Designing a nanobody against an ABM domain-containing protein

A helical methionine sits at the heart of this site, on an ABM domain-containing protein from Alphaproteobacteria.

Target sequence: MKTLLLFTLINLSGAGAAFAETCGTVKDDTATTAEIVEFRLVDGATQEQFLASAQATTEYLCETDGFVRRSLSRDETGLWTDYVEWTSAELAKTAAEAAMQREDMMPFMMAIDPETISLRYADISTIE

Starting nanobody: QVQLVESGGGLVQPGGSLRLSCAASGITFGLYIEGWYRQAPGKQRELVARSISDVVTLYADSVKGRFTISRDNDKSTVYLQMNSLKPEDTAVYYCNIIRIKDLFSGGKISWGQGTQVTVSS

Folding the sequences together gives this model.
Amino acid sequence: MKTLLLFTLINLSGAGAAFAETCGTVKDDTATTAEIVEFRLVDGATQEQFLASAQATTEYLCETDGFVRRSLSRDETGLWTDYVEWTSAELAKTAAEAAMQREDMMPFMMAIDPETISLRYADISTIE
Amino acid sequence: QVQLVESGGGLVQPGGSLRLSCAASGITFGLYIEGWYRQAPGKQRELVARSISDVVTLYADSVKGRFTISRDNDKSTVYLQMNSLKPEDTAVYYCNIIRIKDLFSGGKISWGQGTQVTVSS
């Protein structure tokens, strides 16, 4: 017998707010590390399909130790940036390795052109 | 670290079929992205077909319904079945296999020599 779990997602209307409030609770941990990934999509992947696959990664990130917040953007040339803030670089790297073993992450990874990937980690400074 | 050898190309008439093979060595267990690409003279290399096991598959619009990517894990081999071939399918075909855990580790994608497919008009 399969147990049906019904999750109510809180949907926020409006551009620019999609990921800051998606975990059901506000993440208030201090971010010290930015994980910055740039990439292009493969031919045949649409923006709509890609965004749906990226939304499906939300449950994983919200359950992941050290995750603080995420912003996903695309410039006018079609270059995407997945910017994720973490409480430490070690937790970010651990989370990335674990994500790459999960089948529910595969549609997201499938859309990305691997020859275009650039990954770096940066220390976050607070500016008043 | 993955070594790839493409084979199965040749000369065929329009409407014909070919099956390309990509023998891979150095692969360890895990989820993989396998892909077929092609490059015609004077053009950029383009994606033809791409898959992660049985989970997700993508095809270029120009080959949908005619080409099928598949793999045999026991033989460490990826295939491209090409049916209803057209002169515009003429190109050197390359395979690529990337272990998913290496996707963001800064690993460089290695390309083999490819296999020539010529569809005579």

Every structure and binding outcome here was computed, not measured. Numbering is sequential along each chain, with no antibody scheme, and changes always refer to the binder.

That methionine, target M110, lay against R50, I52 and V56 of the binder's CDR2, and R50 also hydrogen-bonded to the target backbone at M110 and I112. In CDR3, L103 and F104 covered a hydrophobic patch formed by target V37, M100, M109, P114 and I117. Each variant was built on the best design so far, the parent sequence.

The first variant was I98V/K101T, in CDR3, where I98 rested on target P114 and K101 grazed target M100. Incorporating the pair was predicted to leave affinity about the same, and it was not kept. V98 lost its contact while T101 settled against M100, so a loss and a gain may have cancelled.

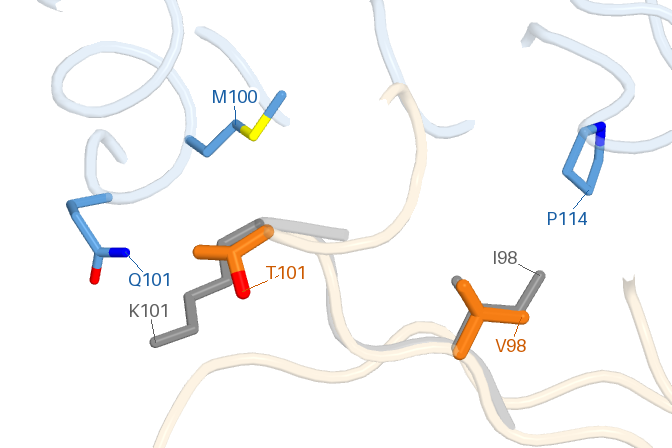
I98V/K101T near target M100, Q101 and P114, with old side chains gray, new ones orange and target residues blue. The close-ups each come from a single predicted structure, whose polar contacts are dashed; a bond that most other predictions lack is treated as absent in the text.

R50K/L58F/I100V changed the backbone-binding arginine, a CDR2 leucine brushing target V42, G44 and M110, and a CDR3 isoleucine lying on target M100 and M106. The computed verdict was weaker binding. No reliable pose emerged; lysine may be unable to reproduce arginine's spread of hydrogen bonds, though that change was not isolated.

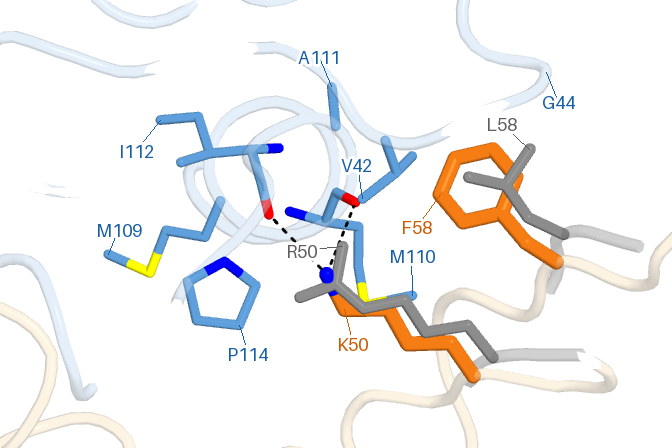
R50K and L58F near target V42, G44, M110 and I112.

L58I alone moved the branch point of the side chain beside target V42, G44 and M110. This variant was expected to bind less tightly than the parent sequence. It could not be placed with confidence, and leucine's light contacts do not explain the loss.

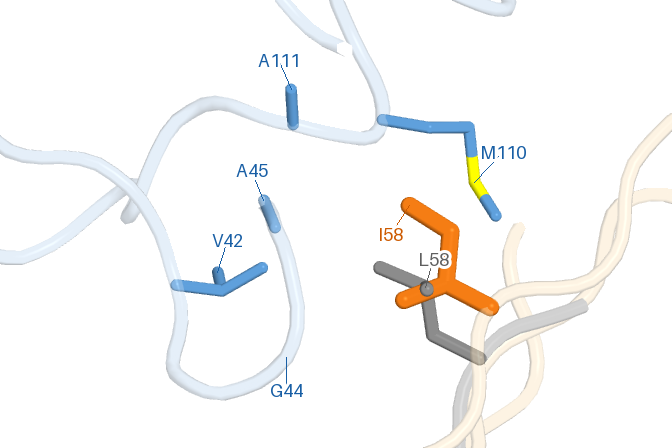
L58I near target V42, G44 and M110.

I98L/F104Y altered the contact with target P114 and the ring lying against target V37, M100, M109 and I117. The prediction was impaired binding, with no dependable pose. Burying a hydroxyl among nonpolar groups could be costly, although I98L may share the blame.

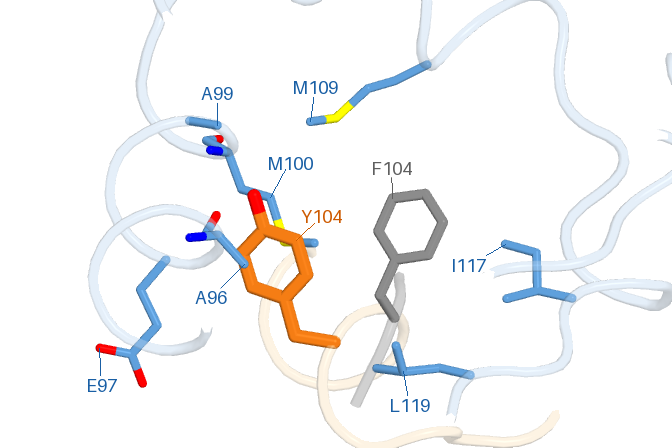
F104Y, laid onto the parent pose, near target M100, M109 and I117.

R99E reversed the charge of a CDR3 residue that had no steady target contact. Incorporating it was predicted to reduce affinity. The pose was uncertain, and direct contacts offer no explanation.

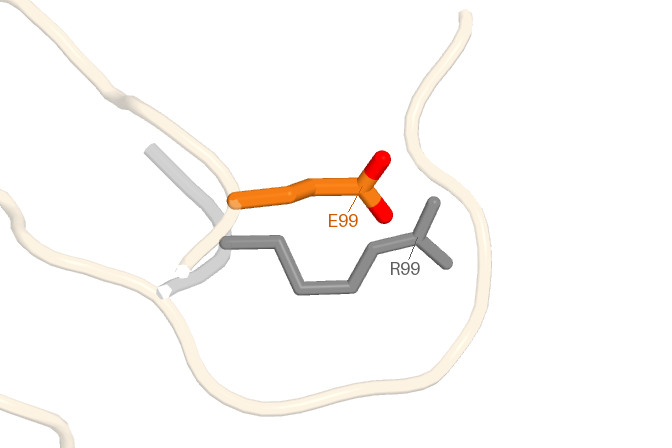
R99E, with no target residue close enough to draw.

L58V/I98V shortened the side chains skimming target V42, G44 and M110 and resting on target P114, respectively. Modelled binding worsened, and no clear pose formed. Since I98V had been tolerated alongside K101T, suspicion falls tentatively on L58V.

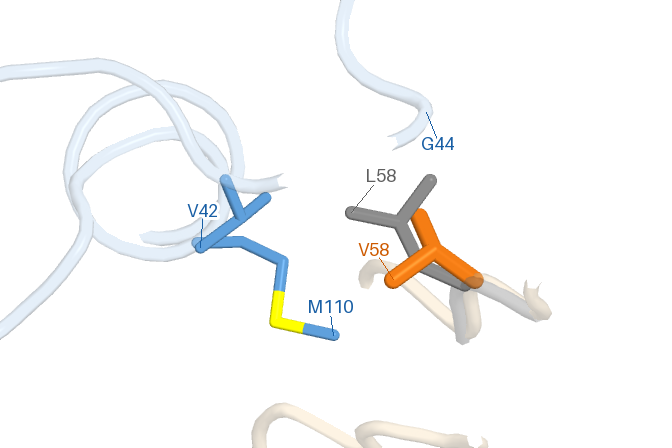
L58V, laid onto the parent pose, near target V42, G44 and M110.

I33V/I100L changed a CDR1 residue just reaching target M109 and M110, and the isoleucine on target M100 and M106. The variant was expected to bind more weakly than the parent sequence. Without a trustworthy pose, a poorer fit against the methionines is only a guess.

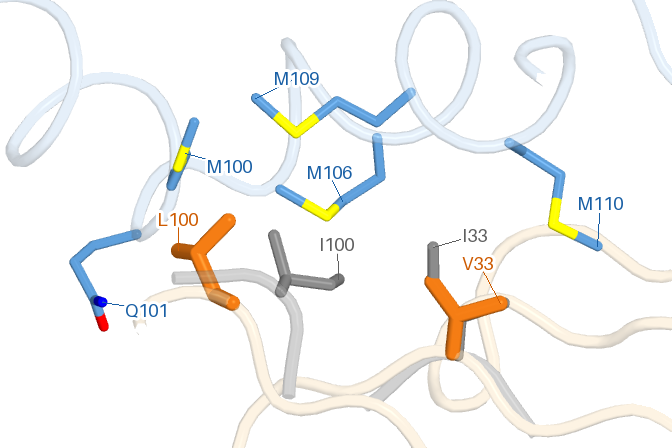
I33V/I100L, laid onto the parent pose, near target M100, M106, M109 and M110.

K101M/L103D/F104K replaced the lysine grazing target M100 and put charges at both CDR3 positions covering the hydrophobic patch. Predicted binding was essentially unaltered, but in a different pose. Binder M101 met target K93, A96 and E97, D103 met target Y121, and K104 had no steady partner. The tie therefore does not show that the original patch accepts charge. The starting design remained the parent sequence.

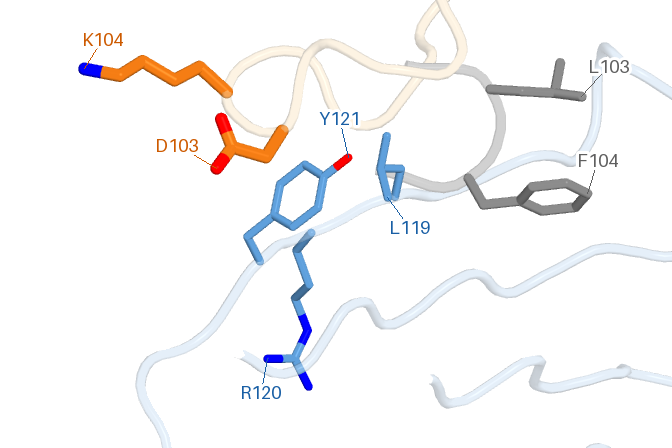
L103D and F104K near target L119, R120 and Y121, with the old binder laid onto the new pose.

L31R/V56L/I100V involved all three loops. L31 in CDR1 had brushed target Q101 and M106, V56 had rested on target P107 and M110, and I100 on target M100 and M106. Incorporating these changes was predicted to boost affinity, and they entered the parent sequence. R31 formed a salt bridge with target E103, hydrogen-bonded to the Q101 backbone and lay along M106. L56 additionally reached M106, and V100 kept the old contacts. The polar anchor and added packing plausibly outweighed a new approach of binder E46 to the like-charged target D43, though no single change can be credited.

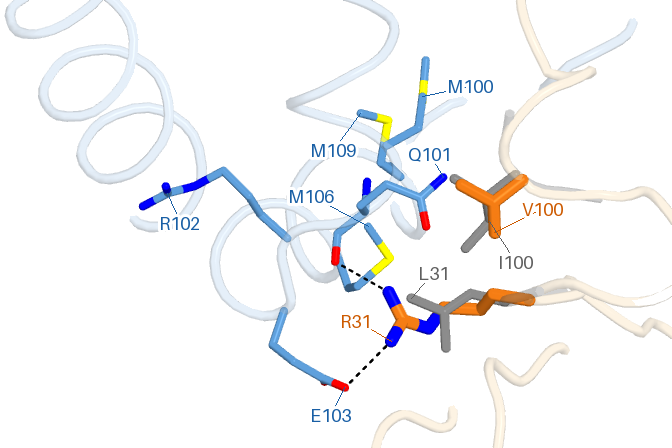
L31R and I100V near target M100, Q101, E103 and M106.

L56V/Y59L/L103A trimmed L56, on target M106, P107 and M110; Y59, a CDR2 residue skimming target G44; and L103, on target M109, P114 and I117. The computed verdict was weaker binding. V56 let go of P107, A103 retained only P114, and binder F104 lost target V37. The smaller side chains probably left the hydrophobic surface underfilled.

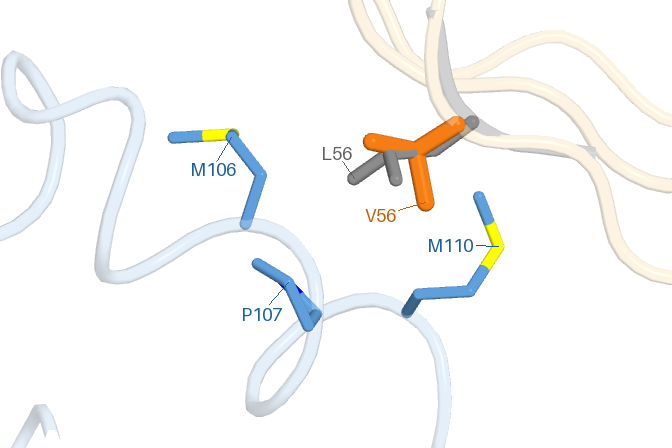
L56V near target M106, P107 and M110.

R50E/L58E/V100M replaced the backbone-binding arginine, the leucine then against target M110, and the valine on target M100 and M106. This variant was expected to bind far less tightly than the parent sequence, and it had no reliable pose. Glutamate cannot donate hydrogen bonds to backbone carbonyls, and extra acids near target D43 may have compounded the problem.

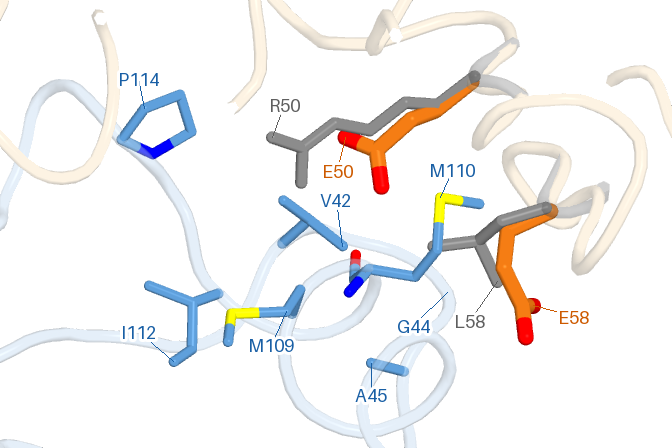
R50E and L58E, laid onto the parent pose, near target V42, M110 and I112.

R31K/K101R exchanged basic residues where R31 engaged target Q101, E103 and M106, and K101 grazed target M100. The prediction was severely impaired binding, with the pose unresolved. Net charge was unchanged, so shape or hydrogen-bond geometry probably mattered, perhaps that of the R31 guanidinium.

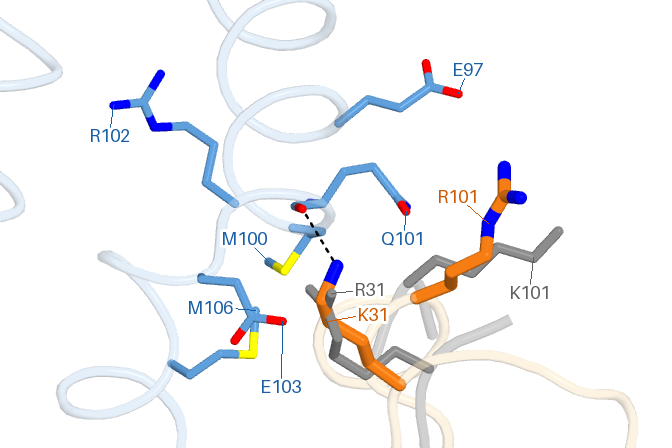
R31K/K101R near target M100, Q101, E103 and M106.

L103F put a ring in place of the leucine on target M109, P114 and I117. Incorporating it was predicted to raise affinity greatly, and it was carried forward. F103 kept those partners and added target I112. Nearby, binder F104 gained target F108, and V100 traded target M106 for M109. This change stood alone and earns the credit, probably because the broader ring filled the patch more completely.

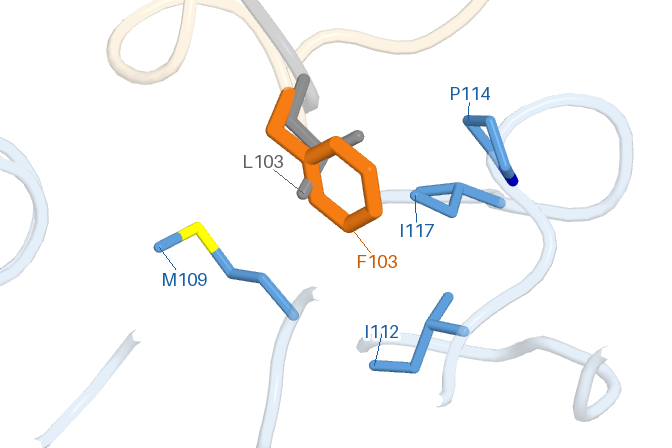
L103F near target M109, I112, P114 and I117.

E34M/L58I removed a CDR1 acid with no steady target contact and revisited the leucine loosely touching target V42, D43, G44 and M110. Modelled binding improved, and both changes joined the parent sequence. I58 sat firmly against V42, G44 and M110, and binder I33 closed onto M110, while M34 made no lasting contact. Against that, binder W111 lost its hydrogen bond to target E115, and binder D61 approached target D43. Because L58I alone had been unfavorable, the gain may reflect E34M or the altered surroundings of position 58.

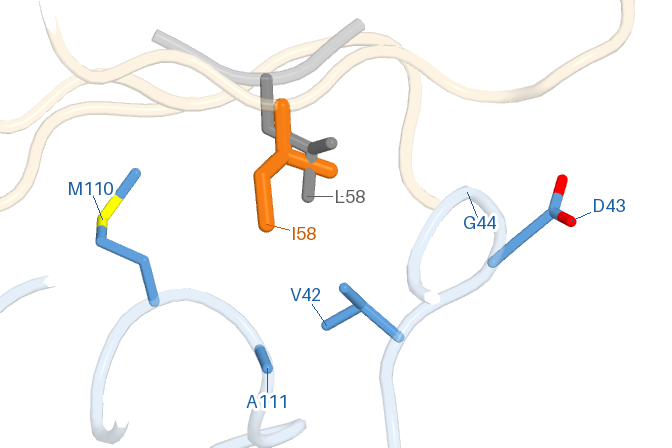
L58I near target V42, D43, G44 and M110.

F104W enlarged the ring against target V37, M100, F108, M109, I112 and I117. The variant was expected to bind about as well as the parent sequence and was not adopted. Tryptophan touched the same residues, while binder R50 gained target V42 and V100 lost target M100. The patch apparently had room for extra bulk without rewarding it.

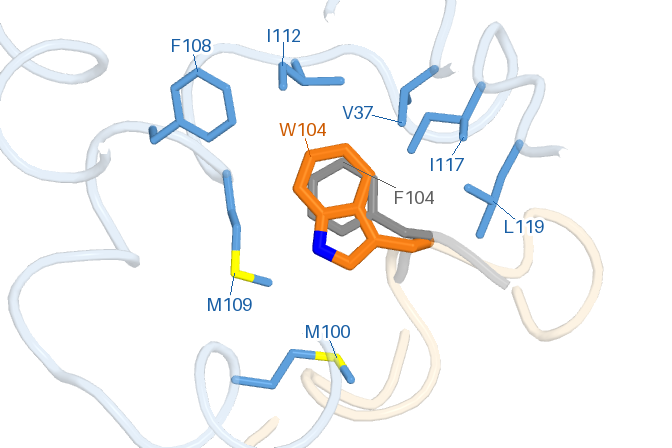
F104W near target V37, M100, F108, M109, I112 and I117.

V100G/F103Y removed the side chain on target M100, M106 and M109, and added a hydroxyl to the ring on target M109, I112, P114 and I117. The prediction was much poorer binding, without a credible pose. A cavity, a floppier loop or a buried hydroxyl could each have contributed.

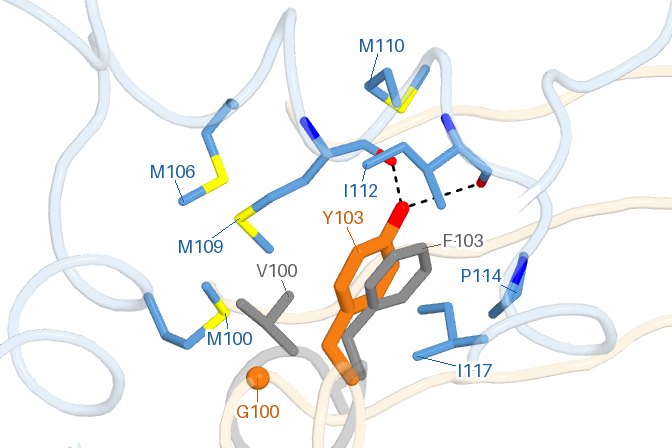
V100G/F103Y near target M100, M106, M109, I112 and P114.

I52L/V100I/F104T changed I52, on target M106 and M110; V100, on target M100, M106 and M109; and F104, in the hydrophobic patch. Incorporating them was predicted to lower affinity. L52 and I100 kept their partners, but T104 only skimmed target M100, I117 and L119, making the missing ring the likeliest cause.

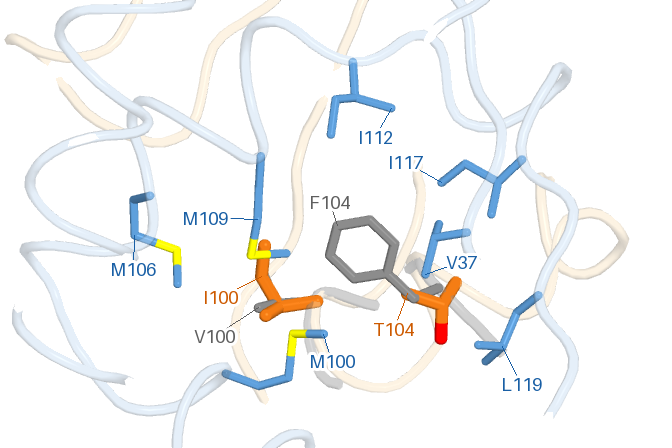
F104T and V100I near target V37, M100, M109 and I117.

I52S/R99E made the CDR2 residue on target M106 and M110 small and polar, and again reversed the charge of R99, which lacked a steady partner. Computed binding held about steady, and the parent sequence was retained. S52 still touched both methionines and E99 made no firm contact, while binder R31 exchanged its salt bridge to target E103 for a hydrogen bond to the target M100 backbone. The contacts do not explain why R99E was tolerated this time.

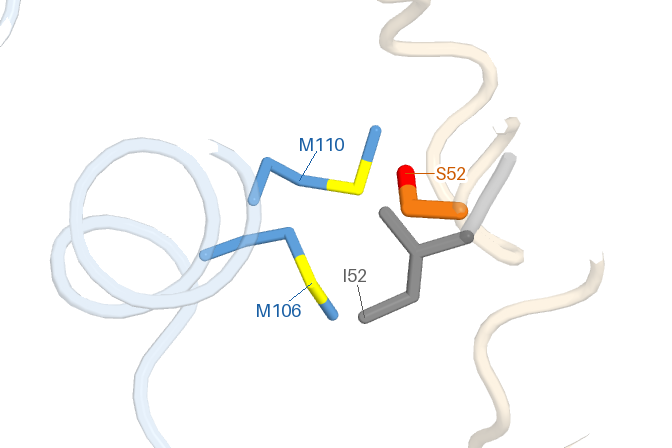
I52S near target M106 and M110.

The best design carried L31R/E34M/V56L/L58I/I100V/L103F. It was predicted to bind far better than the start, through a confidently modelled interface.

Final sequence: QVQLVESGGGLVQPGGSLRLSCAASGITFGRYIMGWYRQAPGKQRELVARSISDVLTIYADSVKGRFTISRDNDKSTVYLQMNSLKPEDTAVYYCNIIRVKDFFSGGKISWGQGTQVTVSS

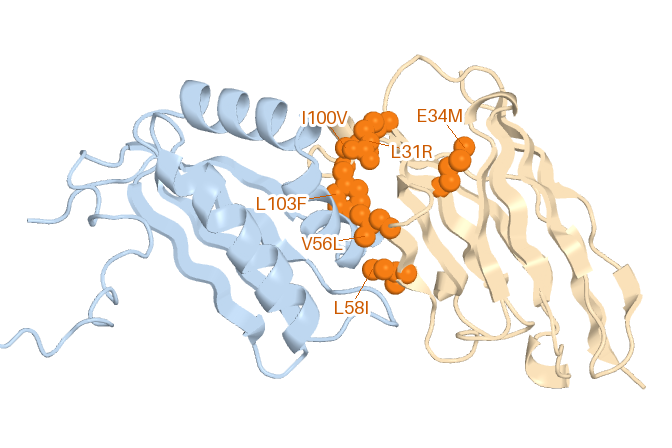
The final complex, with the target pale blue, the binder pale orange and side chains that differ from the start as orange spheres.

The predictions favor a binder that covers this methionine-rich surface with close-fitting hydrophobic side chains. Binder positions 103 and 104 want aromatic rings against the patch around target M109, I112 and I117: phenylalanine at both, with tryptophan tolerated at 104. Around target M100, M106 and M110, they favor aliphatic residues, with valine or perhaps isoleucine at binder position 100, leucine at 56 and, depending on context, isoleucine at 58. Position 52 appears more forgiving. Arginines supply the polar anchors, R31 pairing with target E103 and R50 holding the target backbone at M110 and I112.

The predictions argue against lysine at either anchor, acids at 50 and 58, glycine at 100, and small or hydroxyl-bearing residues at 103 and 104, where charges also came with a different pose. These cautions rest on combined changes, so they are less certain than the preference for F103.